# A minibinder on the strands and loops of the Obg domain

The surface covered by this binder was a patch of β-strands, bearing an exposed tyrosine and tryptophan, bordered by loops that carried histidines, prolines and charged residues. It belonged to the Obg domain of the GTPase Obg from Amoebophilus asiaticus. The binder was a helical miniprotein of 91 residues. All structures and effects on binding were computed rather than measured, and may be mistaken.

Target sequence: FDFIDEVKKYVQAGHGGPGVVHFRREKFVPKGGPDGGDGGKGGDIILKGNKQLSTLLHLKYRKHIVAEDGKSGEGGCRTGADGTSIILEVPLGTVAKDIDSGNILVDITEDGQQTILLHGGRGGQGNVHFKTPTQQAPRHAQPGESGEEGWIKLELKLL

Starting binder sequence: SGYTAAMLEAMGAGMLSAVLRYIGDYMGDEEIEELSRTGKEIARRARAGELTLEDLRKIMLEVAKKYKKYFKDEEEFQQGLKDFEKIIREY

The binder's first helix ran from the target's Pro143 past His15 to His64 and Val66. Its second helix lay over the target's Tyr10 and Trp151, and its last residue rested against the target's Pro18 and Pro143. Each mutant was made from the best design so far, called the incumbent, and compared with it.

## The first helix and the loop after it

The first mutation was Met7 to Glu, in the binder's first helix, where the methionine lay against the target's Pro143. It was predicted to weaken binding. The mutant could not be placed on the target with confidence, so its contacts were unknown. A charged carboxylate was probably a poor substitute for a nonpolar side chain beside a proline ring.

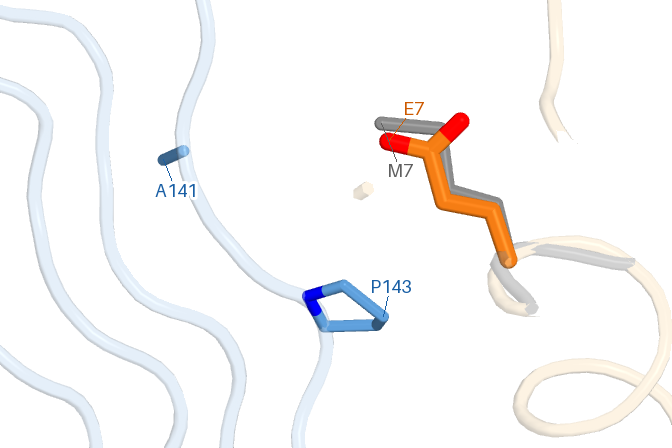
Binder Met7 to Glu near target Ala141 and Pro143, with the old side chain in gray, the new one in orange and the target's residues in blue. These views use one predicted model apiece and draw its polar contacts as dashes; the discussion ignores those that don't recur across predictions.

Gly28 to Trp changed a binder loop residue that had no steady contact with the target. In the prediction, the mutant came out behind the incumbent. No dependable bound arrangement emerged, and no lost side-chain contact explained the result. Glycine permits backbone angles that other residues resist, so the bulky replacement may have strained the turn between helices.

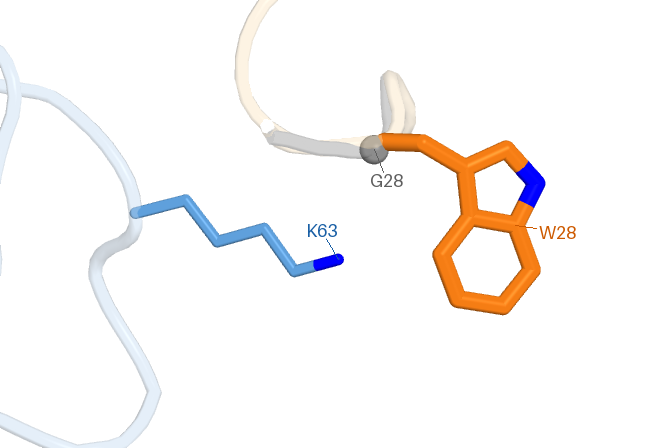
Binder Gly28 to Trp, laid onto the incumbent's pose, with target Lys63.

Next door, Met27 to Ala shortened a binder side chain that only grazed the target's Lys63. Set against the incumbent, its computed binding was inferior, and its position on the target was uncertain. So faint a contact hardly accounted for the loss; the methionine may instead have supported the binder's own fold.

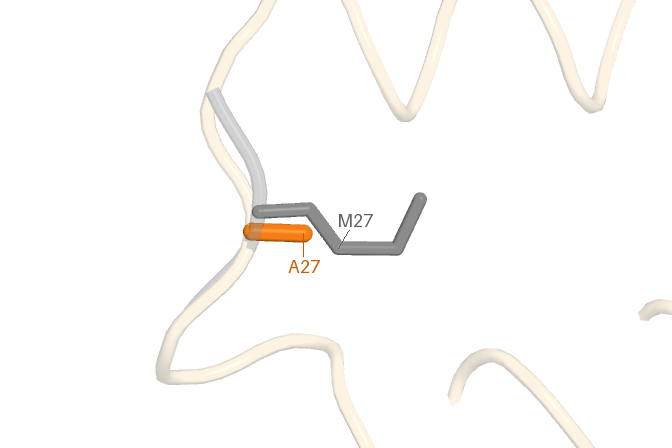
Binder Met27 to Ala, laid onto the incumbent's pose, with no target residue near enough to draw.

## The binder's tail and the target's prolines

Tyr91 to Leu replaced the binder's last residue, which leaned on the target's Pro18 and Pro143. Predicted binding was impaired, and no trustworthy model of the complex resulted. Aromatic rings stack well against proline, and a branched leucine probably could not supply the same flat face.

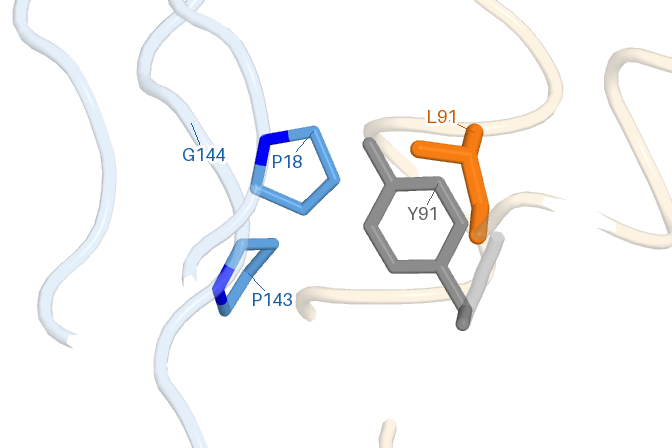
Binder Tyr91 to Leu, with target Pro18, Pro143 and Gly144.

## The second helix at the target's Trp151

Asp29 to Leu altered a residue at the start of the binder's second helix that touched the target's Trp151. According to the prediction, this mutant bound less well than the incumbent. Its placement was unresolved. Leucine might seem a natural partner for tryptophan, but aspartate often caps the beginning of a helix, and that role may have mattered more.

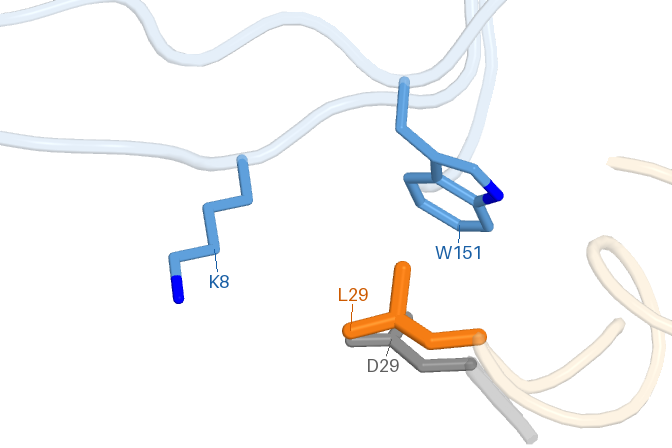
Binder Asp29 to Leu, with target Lys8 and Trp151.

One turn along, Glu33 to Trp changed another binder residue lying against the target's Trp151. The mutation was expected to leave the binder less able to bind. With no reliable complex to inspect, the cause remained open. The large ring may have lacked room, or the lost negative charge may have suited the target's nearby Lys8.

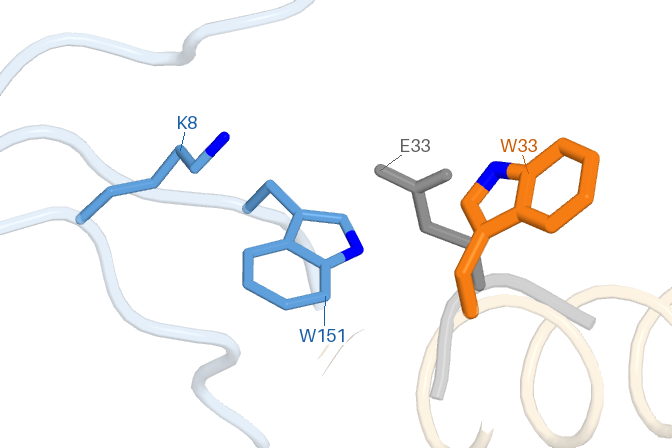
Binder Glu33 to Trp, with target Lys8 and Trp151.

## Polar contacts and the edges of the site

Ser17 to Ala removed a hydroxyl from the binder's first helix, where the serine hydrogen-bonded to the target's Gln12 and His15. The mutation weakened modelled binding and left the docking in doubt. An alanine side chain cannot form hydrogen bonds, so those polar target residues probably lost a useful partner.

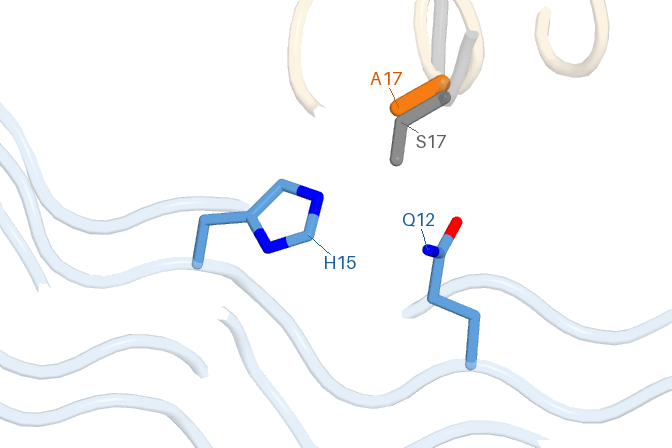
Binder Ser17 to Ala, laid onto the incumbent's pose, with target Gln12 and His15.

Tyr91 to Asp put a short acid in place of the binder's ring against the target's Pro18 and Pro143. This mutant was predicted to fall behind the incumbent, and it had no well-defined place on the target. As with leucine, the missing aromatic face was a plausible cause, here perhaps compounded by a charge beside nonpolar rings.

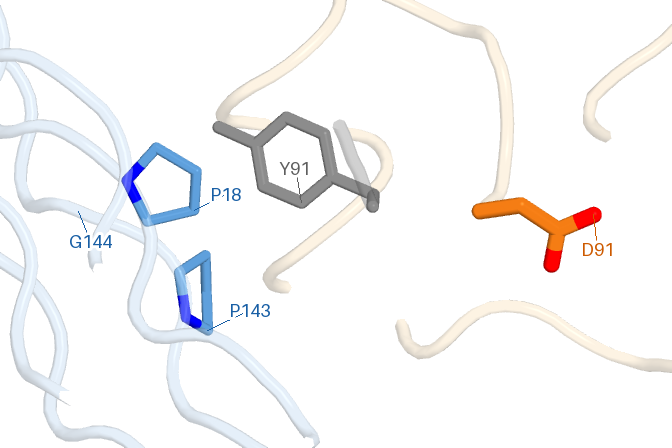
Binder Tyr91 to Asp, laid onto the incumbent's pose, with target Pro18, Pro143 and Gly144.

Lys40 to Gly removed a side chain in the binder's second helix that just brushed the target's Asp100. Its computed binding proved inferior to that of the incumbent, which was still the starting design. The bound geometry could not be established. Glycine may have loosened the helix, and losing a positive charge near an aspartate may have added to the cost.

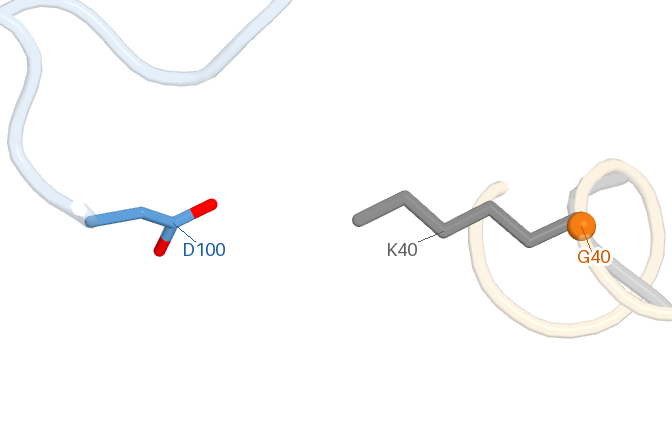
Binder Lys40 to Gly, laid onto the incumbent's pose, with target Asp100.

## The second helix at the target's Tyr10

Ser36 to Arg lengthened a small binder residue that sat against the target's Tyr10. Predicted binding was greatly improved, and the mutant became the incumbent. Arg36 kept the contact with Tyr10 and formed salt bridges with the target's Asp100 and Glu149. Arginine probably suited this spot because its long side chain could lie along the aromatic ring while carrying a positive charge to acids beyond serine's reach.

The interface also shifted elsewhere. The binder's Glu33 gained a hydrogen bond to the target's Trp151, and its Glu90 settled against the target's Ser72, while its Ser17 lost the hydrogen bond to the target's Gln12.

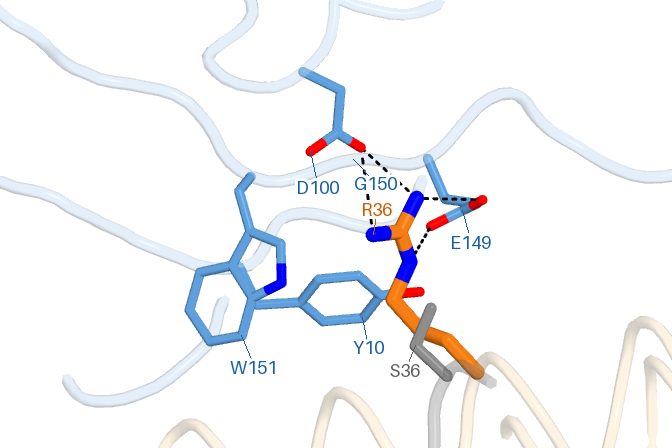
Binder Ser36 to Arg, with target Tyr10, Asp100, Glu149, Gly150 and Trp151.

With Arg36 carried forward, Ile32 to Asn changed a binder residue nestled among the target's Tyr10, His64 and Trp151. The prediction had this mutant binding far worse than the incumbent, with no credible bound arrangement. Isoleucine likely served as a hydrophobic plug among the rings. An amide there would have had to shed water while getting little in return.

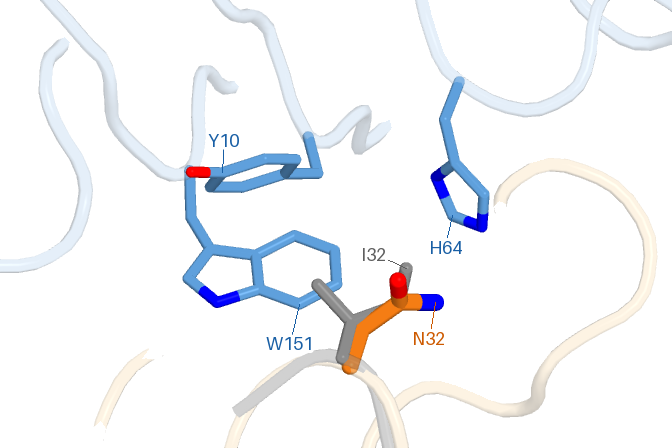
Binder Ile32 to Asn, laid onto the incumbent's pose, with target Tyr10, His64 and Trp151.

Arg36 to Asn replaced the binder arginine that lay on the target's Tyr10 and paired with its Asp100 and Glu149. This was expected to leave the binder far less able to bind. The new contacts could not be determined. Like serine, asparagine is short and uncharged, which suggested that polarity alone could not stand in for reach and positive charge.

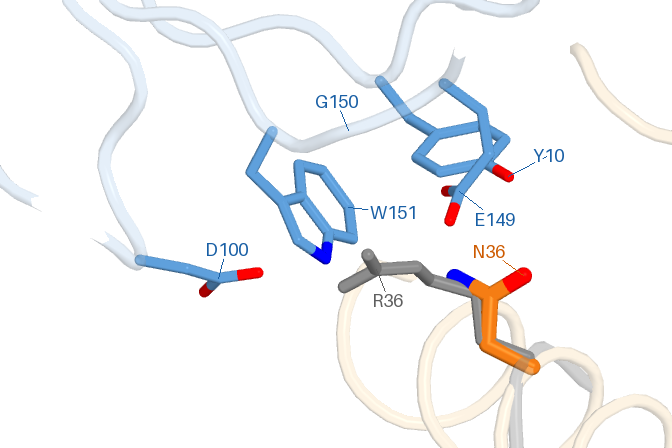
Binder Arg36 to Asn, laid onto the incumbent's pose, with target Tyr10, Asp100, Glu149, Gly150 and Trp151.

## The first helix at the target's His15

Gly14 to Arg added a side chain where the binder's first helix made only glancing contact with the target's His15. The mutation was predicted to strengthen binding by a wide margin, and the mutant, carrying both Arg14 and Arg36, became the incumbent.

Arg14 lay against the target's His15 and formed a salt bridge with its Asp69. Farther off, the binder's Tyr91 gained a hydrogen bond to the backbone of the target's Pro143. The arginine probably filled a vacant space while meeting an opposite charge. Replacing glycine may also have steadied the helix, although this single mutant could not separate those effects.

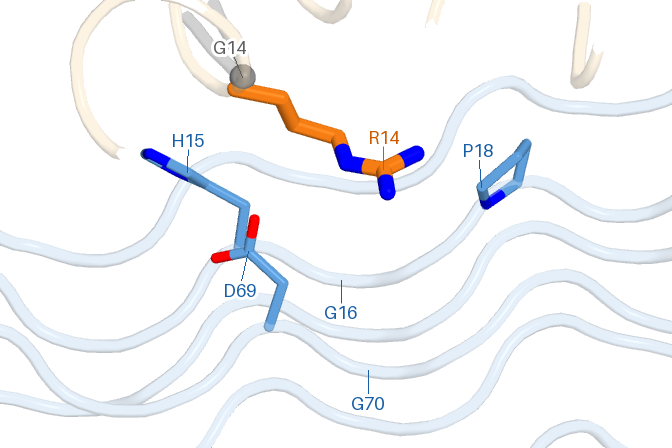
Binder Gly14 to Arg, with target His15, Gly16, Pro18, Asp69 and Gly70.

## The target's prolines and Tyr10

Tyr91 to Arg exchanged the binder residue that covered the target's Pro18 and Pro143 and now also hydrogen-bonded to the Pro143 backbone. The mutant trailed the incumbent in predicted binding. Arg91 merely skimmed the target's Pro18, Gly19 and Val21, and the binder's Arg14 lost its salt bridge to the target's Asp69. Unlike positions 14 and 36, this one gave arginine no acidic partner, so there was apparently little to offset the loss of the ring.

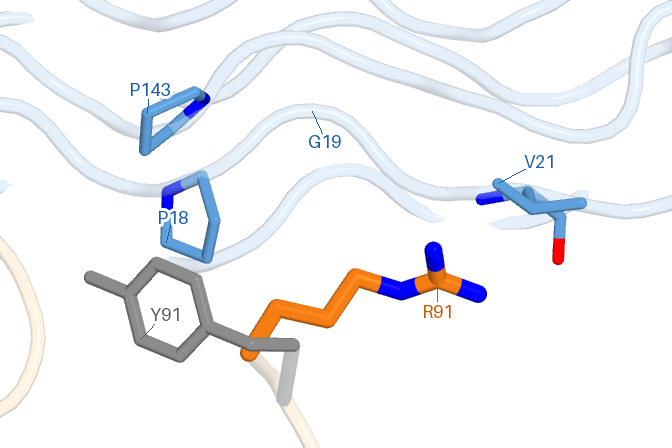
Binder Tyr91 to Arg, with target Pro18, Gly19, Val21 and Pro143.

Arg36 to Ile changed a binder residue that, in this incumbent, pressed against the target's Tyr10 and Glu149 and formed salt bridges with Asp100 and Glu149. Compared with the incumbent, its modelled binding was inferior. Ile36 still touched Tyr10, but the salt bridges were gone. The binder's Glu33 gained packing against the target's Trp151, while its Leu20 lost contact with the target's Val66.

Nonpolar contact alone seemed insufficient here. The drop was smaller than with asparagine, but only the isoleucine mutant carried Arg14, so the two substitutions could not be ranked directly.

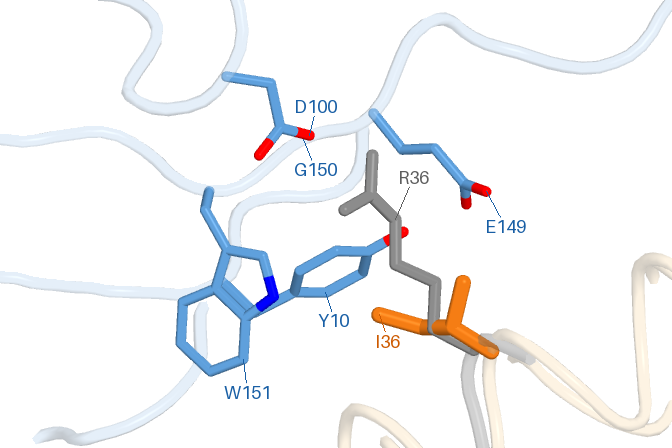
Binder Arg36 to Ile, with target Tyr10, Asp100, Glu149, Gly150 and Trp151.

Tyr91 to Leu was then tried with Arg14 and Arg36 present, removing the binder ring that touched the target's Pro18 and Pro143 along with its hydrogen bond to the Pro143 backbone. Computed binding was impaired. Leu91 still met those prolines but made no such hydrogen bond. The binder's Arg14 traded its salt bridge with the target's Asp69 for a hydrogen bond to the backbone of the target's Gly16, and the binder's Leu20 came away from the target's Val66.

This time the complex remained well defined, probably because the arginines helped hold it together. Even so, the predictions preferred tyrosine in both backgrounds.

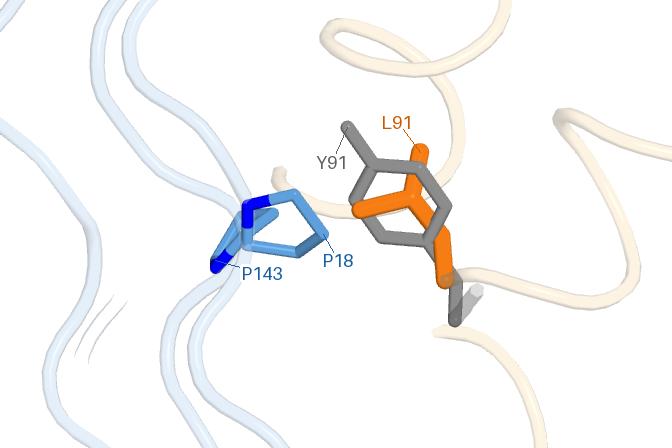
Binder Tyr91 to Leu, with target Pro18 and Pro143.

## The whole interface

The best design overall carried Ser36 to Arg and Gly14 to Arg. It was predicted to bind far better than the start, and its interface was modelled with confidence.

Final binder sequence: SGYTAAMLEAMGARMLSAVLRYIGDYMGDEEIEELRRTGKEIARRARAGELTLEDLRKIMLEVAKKYKKYFKDEEEFQQGLKDFEKIIREY

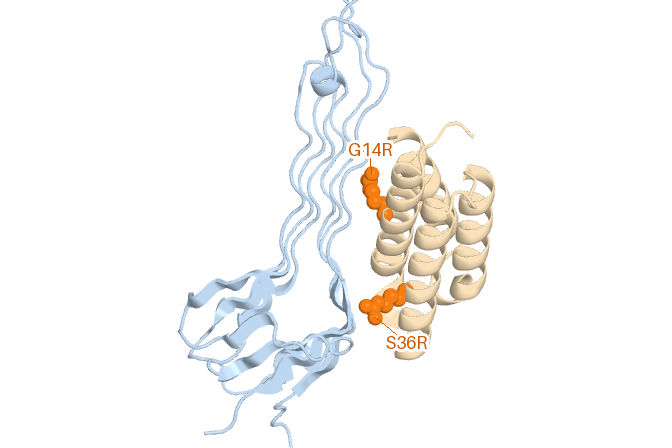
The whole final complex, with the target in pale blue, the binder in pale orange and the changed side chains, Arg14 and Arg36, as orange spheres.

The predictions favored long, positive side chains where a target ring lay near a target acid: binder Arg36 over Tyr10, reaching Asp100 and Glu149, and binder Arg14 over His15, reaching Asp69. They also favored hydrophobic Ile32 against the target's Tyr10 and Trp151, and Tyr91, with both ring and hydroxyl, against the target's prolines. The binder's Leu20 and Arg21 lay against the target's Val66, with Arg21 also pairing with Asp69, though neither was varied.

On the weaker evidence of mutants whose contacts were unresolved, the predictions favored keeping nonpolar Met7, hydrogen-bonding Ser17 and Lys40 in the binder, along with Met27, Gly28, Asp29 and Glu33 around the start of its second helix. They disfavored a polar residue at position 32, shorter uncharged residues at 36, every nonaromatic replacement tried at 91, and added hydrophobic bulk at 28, 29 or 33.